Designing an antibody Fv against a Burkholderiaceae bacteriophage protein

The site on this bacteriophage protein from Burkholderiaceae poses a mixed chemical problem. Its helices and loops set arginines and acidic side chains among nonpolar ones, so a binder must cover oily surface without stripping water from charges that it cannot pair.

The target sequence is: MLPNRLNSRIADVICQTIAEERSAADTTSPAWRERCEVAQVAMFTDSDRRIFLSSIAHRRGEAAANALEQSADALRTQAIFKLARKPS

The starting Fv is: VH: DVQLKQSGPGLVQPSQSLSITCTVSGFSLTYFSVHWVRQSPGKGLEWLGVILGNGNTKYNAAFISRLTISKDNSKSQVFFKMNSLQANDTGIYYCGREDLIPGMDYWGQGTSVTVSS VL: DIQMTQTTSSLSASLGDRVTISCRASQDVGYWLNWYQQKPDGTVKLLIYYDSILYSGVPSRFSGSGSGTDYSLTISNLEQEDIATYFCQQYLSIPWTFGGGTKLEIK

Predicted complex (target, then binder):
Amino acid sequence: MLPNRLNSRIADVICQTIAEERSAADTTSPAWRERCEVAQVAMFTDSDRRIFLSSIAHRRGEAAANALEQSADALRTQAIFKLARKPS
Amino acid sequence: DVQLKQSGPGLVQPSQSLSITCTVSGFSLTYFSVHWVRQSPGKGLEWLGVILGNGNTKYNAAFISRLTISKDNSKSQVFFKMNSLQANDTGIYYCGREDLIPGMDYWGQGTSVTVSS
Amino acid sequence: DIQMTQTTSSLSASLGDRVTISCRASQDVGYWLNWYQQKPDGTVKLLIYYDSILYSGVPSRFSGSGSGTDYSLTISNLEQEDIATYFCQQYLSIPWTFGGGTKLEIK
Repeated sequence: MLPNRLNSRIADVICQTIAEERSAADTTSPAWRERCEVAQVAMFTDSDRRIFLSSIAHRRGEAAANALEQSADALRTQAIFKLARKPS
Repeated sequence: DVQLKQSGPGLVQPSQSLSITCTVSGFSLTYFSVHWVRQSPGKGLEWLGVILGNGNTKYNAAFISRLTISKDNSKSQVFFKMNSLQANDTGIYYCGREDLIPGMDYWGQGTSVTVSS
Repeated sequence: DIQMTQTTSSLSASLGDRVTISCRASQDVGYWLNWYQQKPDGTVKLLIYYDSILYSGVPSRFSGSGSGTDYSLTISNLEQEDIATYFCQQYLSIPWTFGGGTKLEIK
């Protein structure tokens, strides 16, 4: 069983997705920084995710941490679908 | 194996141009940004500019009149050119990759530049 | 531009010590802060991003913390290989700006 290899492949798809978005984005904008946060949370280990989201909840409130986590889960789901569609 | 390898002159005469080539491997310039910073004894680390995956550039306002960053994606090369060098431009110049994490996760080895006065 | 200040330019400590390196920003940078290690040979590595998250492969004896304008890097159980200069960097906005560096020496 190779669960870490699937997670590595998911992270690669997320990185590629963000790289493509970067080419059309103003990378100096707050919106881009938030997008980077979403992508990073989508790829964090469980322990790093918990630490980061706890910090967001403390600094920006629980609603902001929950919204960030929901966006990250959506991005991760999108990456999984891309893996299923590409023969590679 | 992400690597950034730099080439360029070590000694430059005043008012001349500096050209550095940063050759990358292990990643595609089409998708990753490359930043340039320099380090000098008087000013420490200074951010100079960036070239994005799509070729768009952004420059530190202090350097924009004399700095050009360009690239050739097919050769995996980023080109740094700065005009009108003076003694206070002496320092070590680095290229670096920006991935998802803002900042430079991989740095070139640096190009030591001395502008004789 | 956002100014980053490391008031301690040089710091001397013994092997096994716990050291803390400080960094102050001229305005609130939130958690958009990195720490870098520059070895004596000039090699630079990213250590910490988002003020407290370790970059891949960085030993757990490194930690970051802070909020608002005040940030710190802590090295526990100091080792010989930790001889380096440490820089903070904000990435809230361009131009990216760096602290002046703190040179760590082992006595």

All structures and binding effects described here come from computation, and none has been measured. Binder residues carry the label VH or VL, and unlabelled residues belong to the target. Numbering is sequential along each chain and follows no antibody scheme. Each candidate is built on the baseline, the best design so far.

1. What does VH K58→Y / VL Y91→W do to the starting design? It ranks far worse and is dropped. VH K58, in CDR-H2, forms a salt bridge with D26 and both hydrogen bonds to and rests against T28, while VL Y91 in CDR-L3 only grazes R33. The candidate cannot be placed reliably on the target. Tyrosine cannot supply the charge that pairs with D26, a plausible cost, though the bulkier tryptophan may also contribute.

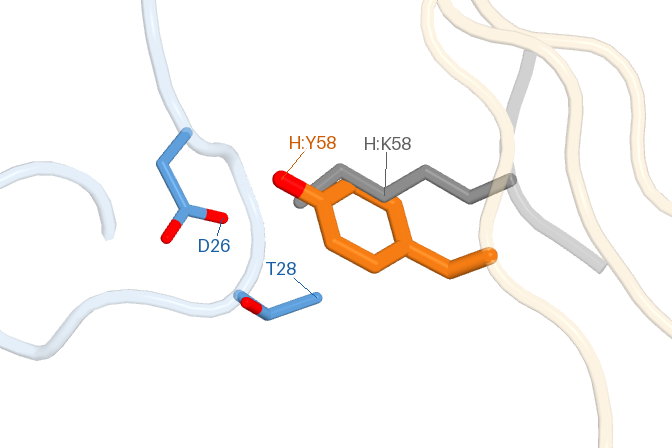
VH K58→Y is shown with the old side chain in gray, the new one in orange, and target D26 and T28 in blue. Here and below, any dashes link polar atoms that lie close in one sampled model; some don't hold up in repeat predictions, and the text doesn't count them.

2. How does VH F32→E / VL Y50→V fare? The pair is predicted to be strongly deleterious. In the baseline, VL Y50 in CDR-L2 lies against Q40 and F52, and VH F32 in CDR-H1 brushes R22. No dependable binding mode emerges for the candidate. Valine may be too short to replace the ring, but its effect cannot be separated from that of the new charge.

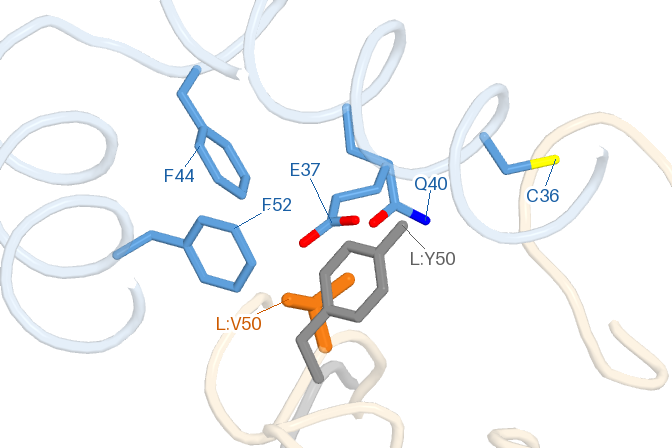
VL Y50→V appears with target C36, E37, Q40, F44 and F52.

3. What follows from VH D99→F / VH L100→M, both in CDR-H3? The candidate ranks better and becomes the baseline. VH D99 makes a backbone hydrogen bond to R22, whereas the phenylalanine finds no consistent partner in this model. VH L100 touches I18, A39 and Q40, and the methionine meets M43. These contacts do not explain the gain, although a less charged, more hydrophobic loop could suit this largely nonpolar patch.

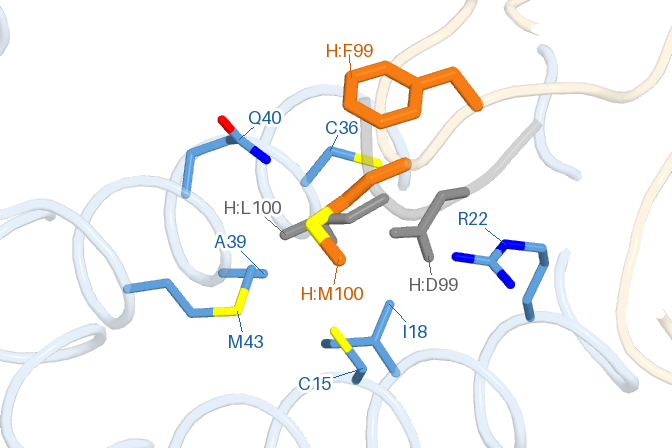
VH D99→F / VH L100→M is drawn with target residues including I18, R22, A39, Q40 and M43.

4. Where does VH L52→Y / VL W32→N rank? It is inferior by the score. VH L52 in CDR-H2 rests on D26, while the tyrosine contacts R22 and T27 and hydrogen bonds to the latter. VL W32 in CDR-L1 covers R33 and hydrogen bonds to E37, but asparagine scarcely reaches R33. The binder shifts, gaining a salt bridge from VH E98 to R22 and losing the backbone bond from VH Y31 to R22. The new contacts may not repay the loss of an indole against arginine.

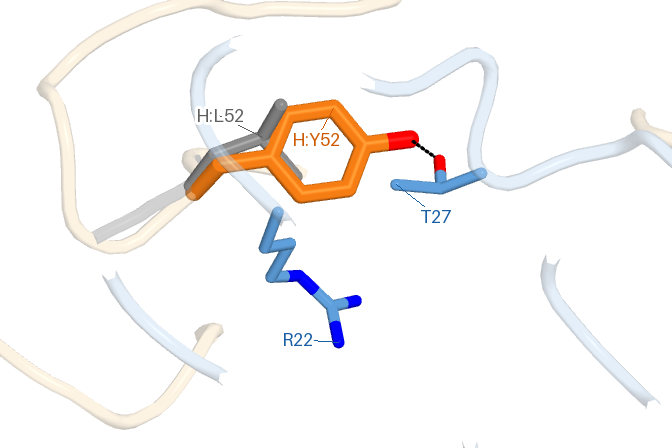
VH L52→Y is shown near target R22 and T27, with the old binder laid onto the new pose.

5. Does VH K58→T / VL G30→W help or hurt? It is predicted to destabilize the complex. Threonine gives up the salt bridge to D26, and neither glycine nor tryptophan at VL 30 holds a lasting contact. Elsewhere, VH S33 switches its hydrogen bond from T27 to R22, and VH N54 loses a backbone bond to S23. The missing charge pair is a likely cost, though it is not tested alone.

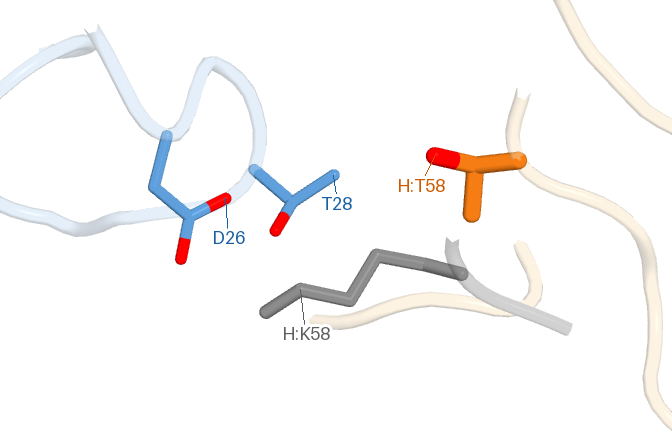
VH K58→T appears beside target D26 and T28.

6. What is the effect of VH S33→N / VL D51→E? It is predicted to be beneficial, and both mutations are carried forward. VH S33 in CDR-H1 hydrogen bonds to T27, and asparagine bonds to R22 instead. VL D51 in CDR-L2 has no steady partner in the baseline, whereas glutamate hydrogen bonds to S55 and forms a salt bridge with R59. Longer reach may help at both positions. The binder also shifts, bringing VH F99 onto I18 and A19, so the credit cannot be assigned.

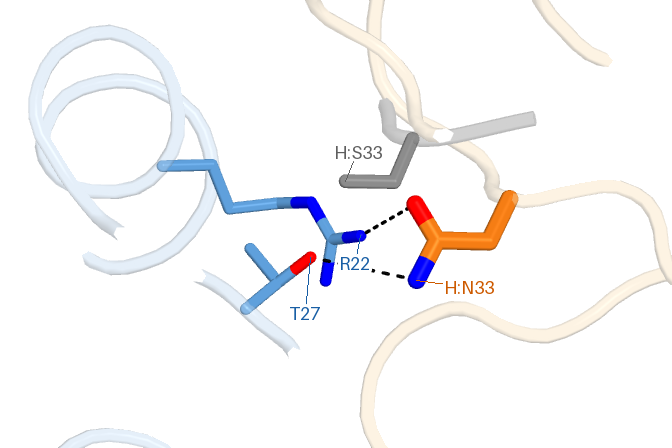
VH S33→N is drawn with target R22 and T27.

7. How does VH K58→Y / VH F99→W compare with this baseline? It ranks far worse. Tyrosine still leans on T28 but lacks lysine's hydrogen bond there and its salt bridge to D26. Tryptophan keeps the phenylalanine's contacts with I18, A19 and R22 and adds C15, yet loses the backbone bond to R22. Extra ring surface appears to be a poor exchange for these polar interactions.

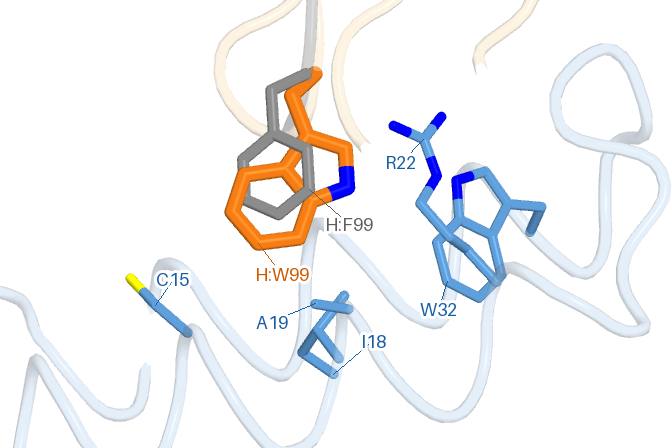
VH F99→W is shown with target residues including C15, I18, A19 and R22.

8. What happens with VH Y31→L / VH L52→F? The candidate is markedly inferior by the score. Leucine at VH 31, in CDR-H1, retains the tyrosine's contact with A19 and backbone bond to R22, and adds E20. At VH 52, the contact moves from T28 to T27. Such modest changes do not account for so large a drop.

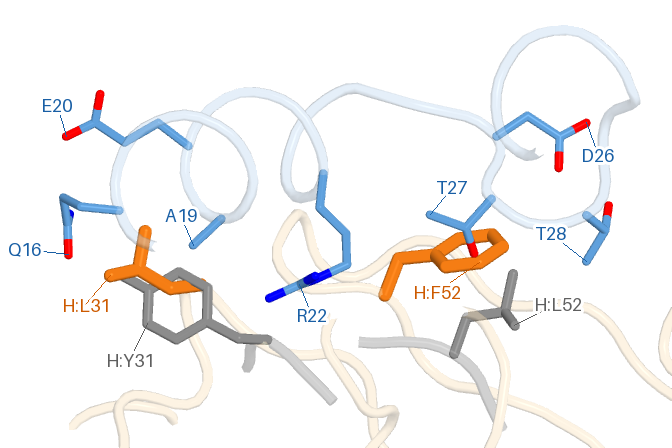
VH Y31→L / VH L52→F appears with target residues including A19, E20, R22, T27 and T28.

9. What comes of VL Y31→E / VL S52→D? These mutations are predicted to destabilize the complex greatly. VL Y31 in CDR-L1 hydrogen bonds to E37 and R60 and also lies against F52, I56 and R59, while VL S52 merely skims I51. The model gives no trustworthy placement for the candidate. The arginines might welcome an acid, but repulsion from E37 and the cost of burying charge could outweigh that attraction.

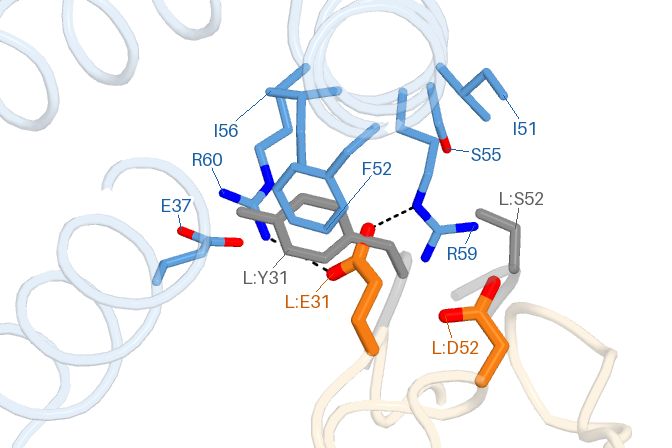
VL Y31→E / VL S52→D is drawn with target residues including E37, I51, F52, R59 and R60.

10. How does the design respond to VL W32→K / VL L92→T? It ranks much worse, and its position on the target becomes uncertain. In the baseline, VL W32 lies on R33 and hydrogen bonds to E37, and the backbone of VL L92 bonds to R33. Lysine replaces a flat ring suited to arginine with a like charge, which is probably unfavorable. Branched threonine could also disturb the CDR-L3 backbone.

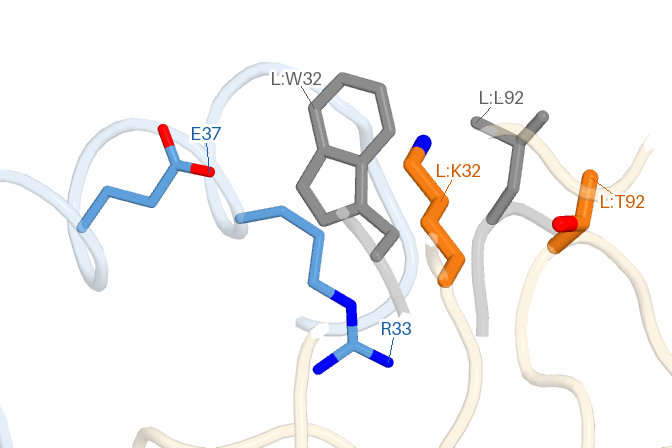
VL W32→K / VL L92→T is shown beside target R33 and E37.

11. Is VH N33→F / VL Y49→H better or worse? The prediction is strongly deleterious, with no reliable arrangement of the complex. VH N33 hydrogen bonds to R22, and the framework residue VL Y49 to Q40. Phenylalanine is larger and lacks asparagine's accepting oxygen, while histidine is shorter than tyrosine, so either mutation could be responsible.

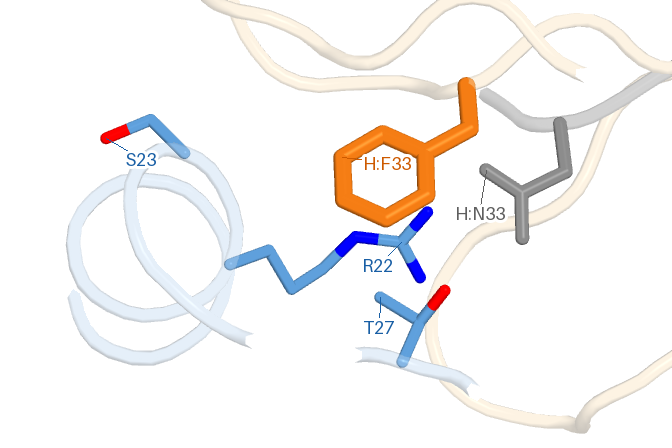
VH N33→F appears with target R22, S23 and T27.

12. What does VH N33→G / VL I94→L change? The design ranks worse. Glycine has no side chain to bond with R22 and makes only glancing contact. Leucine at VL 94 reaches T28 where isoleucine has no stable contact, but VH L52 leaves T28 and VL E51 loses its bond to S55. The T28 contact thus only changes hands, which may leave the lost hydrogen bonds uncompensated.

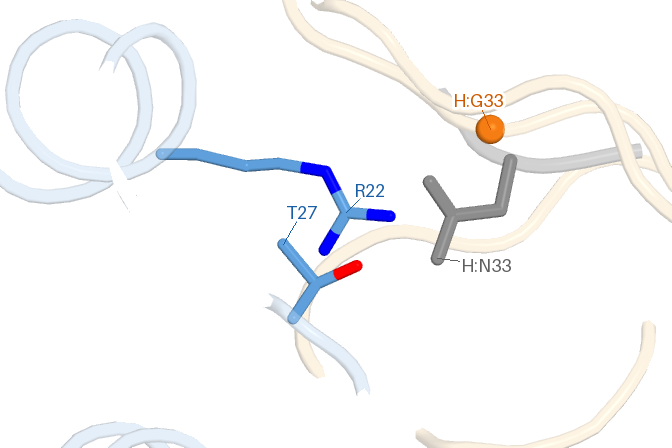
VH N33→G is drawn near target R22 and T27.

13. Where does VL Y49→L / VL Y91→G stand? By the score it is far inferior. Leucine loses the hydrogen bond to Q40 and finds no replacement. Glycine gains a backbone bond to R33, which VL Y91 hardly touches, but VH Y31 loses its bond to R22 and VH M100 its contact with C15. Losses on the other chain suggest that one or both rings help support the paired domains.

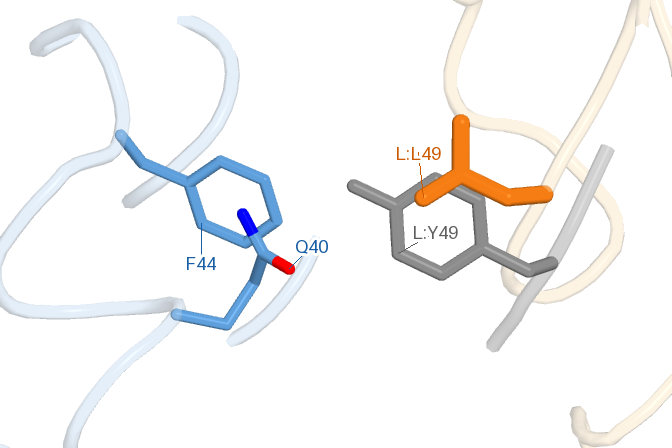
VL Y49→L is shown with target Q40 and F44.

14. What results from VH N33→H / VL Y50→R? A large destabilization is predicted, and the new contacts are too uncertain to read. VH N33 bonds to R22 in the baseline, where VL Y50 sits against E37, Q40, F44 and F52. Arginine could in principle pair with E37, but probably fits the aromatic neighbors less well. Histidine may also fail to match asparagine's bonding geometry.

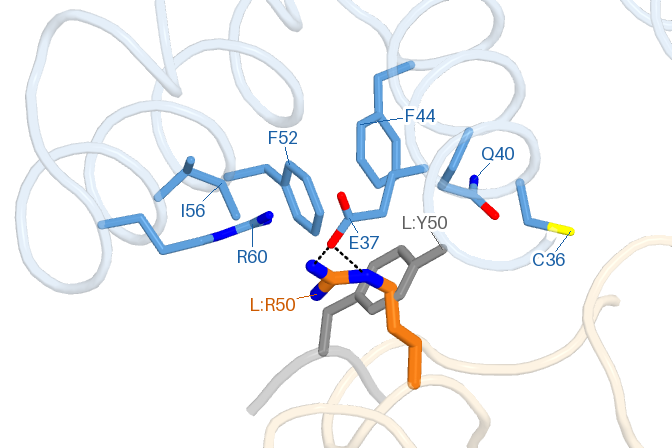
VL Y50→R appears with target residues including E37, Q40, F44, F52 and R60.

15. How does VH N54→S / VL Y31→R perform? It ranks far worse and yields no convincing pose. VH N54 has only a marginal contact with A25, whereas VL Y31 lies among E37, F52, I56, R59 and R60. Arginine there may be repelled by R59 and R60. Together with candidate 9, this suggests that mixed surroundings disfavor either charge, though neither is tested alone.

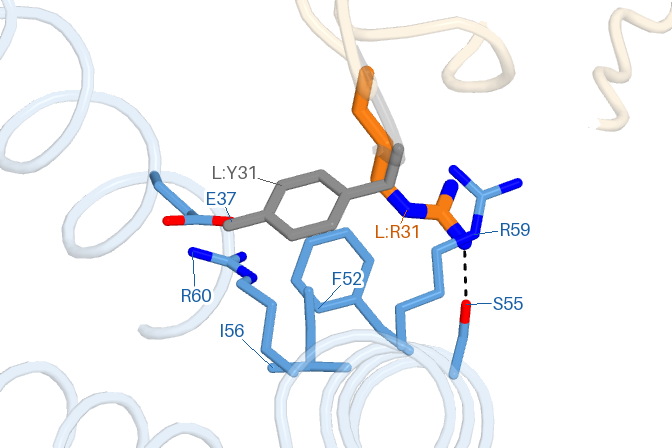
VL Y31→R is drawn with target residues including E37, F52, I56, R59 and R60.

16. What is predicted for VH Y31→H / VH F99→L? The pair is computed to be severely deleterious. Histidine preserves the contact with A19, and both positions keep their backbone bonds to R22. Leucine, however, loses the ring's packing against I18, A19 and R22, and the bond from VL Y49 to Q40 also disappears. Backbone bonds alone seem insufficient without nonpolar cover for this helix.

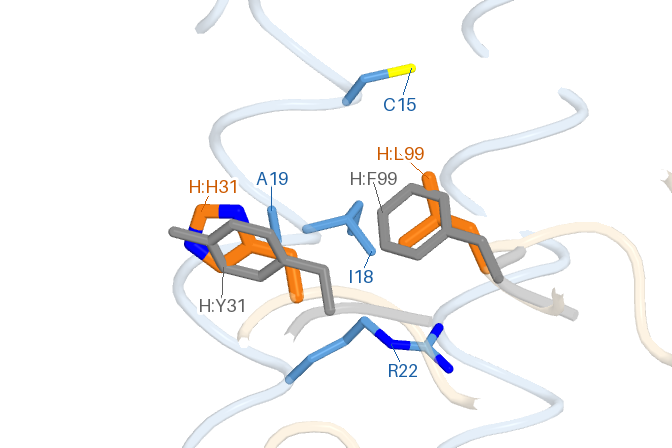
VH Y31→H / VH F99→L is shown with target C15, I18, A19 and R22.

17. Which way does VH N33→A / VH M100→F move the ranking? The candidate ranks worse. Alanine forfeits the bond to R22 and just brushes T27. VH M100 nestles among C15, I18, C36, A39, Q40 and M43, of which phenylalanine keeps only C36, Q40 and M43. VH F99 also leaves I18 and A19, although VH F32 gains contact with R22. Flexible methionine may fit between the helices better than a rigid ring.

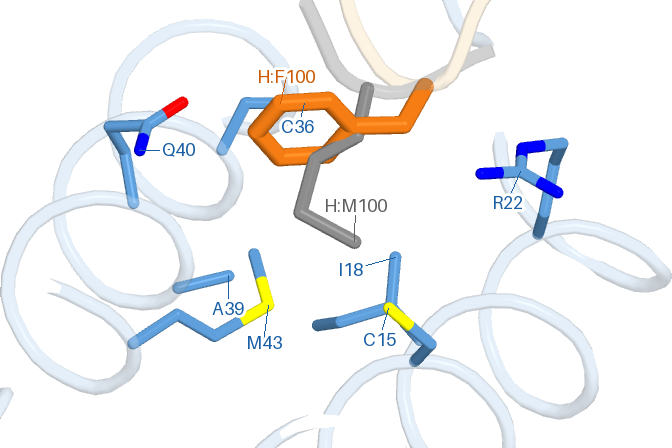
VH M100→F appears with target residues including C15, I18, C36, A39, Q40 and M43.

18. What does VL Y31→N / VL Y91→F do? It is predicted to stabilize the complex, and both mutations are kept. Asparagine retains a hydrogen bond to R60 while giving up the tyrosine's broad packing and its bond to E37. Phenylalanine turns a faint contact with R33 into packing and a backbone hydrogen bond. VL W32 gains contact with R60, and VL Y50 leaves Q40. Closer engagement of the arginines may outweigh the losses, but neither mutation is isolated.

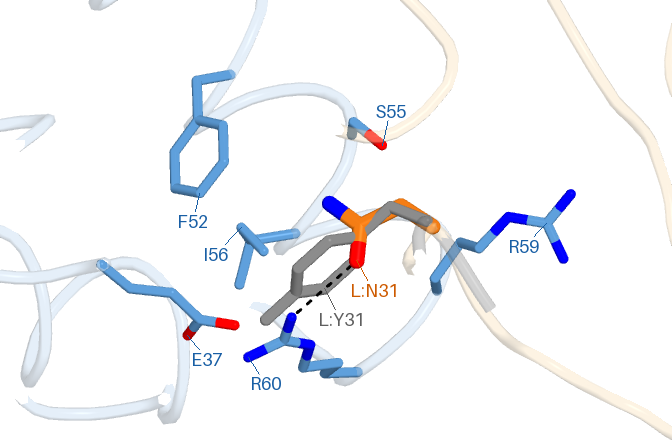
VL Y31→N is drawn with target residues including E37, F52, I56, R59 and R60.

The best design is candidate 18, which carries VH S33→N / VH D99→F / VH L100→M / VL Y31→N / VL D51→E / VL Y91→F. It ranks far better than the start, and its interface is predicted with confidence.

Its sequence is: VH: DVQLKQSGPGLVQPSQSLSITCTVSGFSLTYFNVHWVRQSPGKGLEWLGVILGNGNTKYNAAFISRLTISKDNSKSQVFFKMNSLQANDTGIYYCGREFMIPGMDYWGQGTSVTVSS VL: DIQMTQTTSSLSASLGDRVTISCRASQDVGNWLNWYQQKPDGTVKLLIYYESILYSGVPSRFSGSGSGTDYSLTISNLEQEDIATYFCQQFLSIPWTFGGGTKLEIK

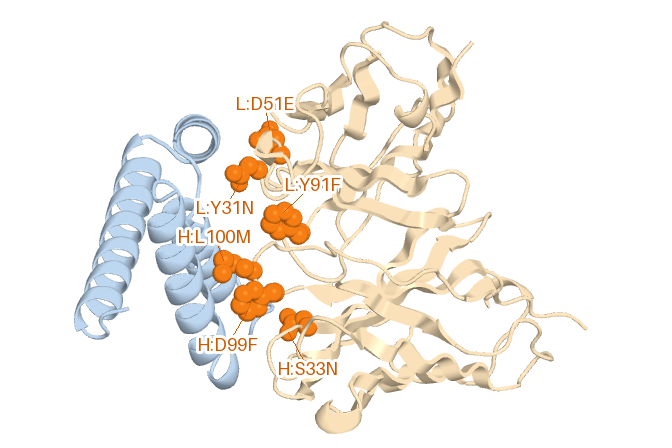
The whole final complex is shown with the target in pale blue, the binder in pale orange, and side chains that differ from the start as orange spheres.

Against this target, the predictions favor a hydrophobic CDR-H3 flanked by well-matched polar groups. VH F99 covers C15, I18, A19 and R22, and flexible VH M100 reaches between C15 and I18 on one helix and C36, A39, Q40 and M43 on another. Around them, the favored residues are a small amide at VH 33 for R22 and T27, lysine at VH 58 for D26, glutamate at VL 51 for S55 and R59, and a neutral hydrogen bonding side chain at VL 31 for R60. Aromatic rings complete the interface: VL W32 and VL F91 on R33, VL Y49 on F44, VL Y50 on E37 and F52, and VH Y31 on A19.

The predictions disfavor removing those rings or the charge at VH 58, placing either charge at VL 31, and putting rings at VH 33, VH 52 or VH 100. Enlarging VH 99 or VL 91 to tryptophan also accompanies a much poorer ranking. Because every candidate changes a pair of residues, each preference for a single position remains an inference.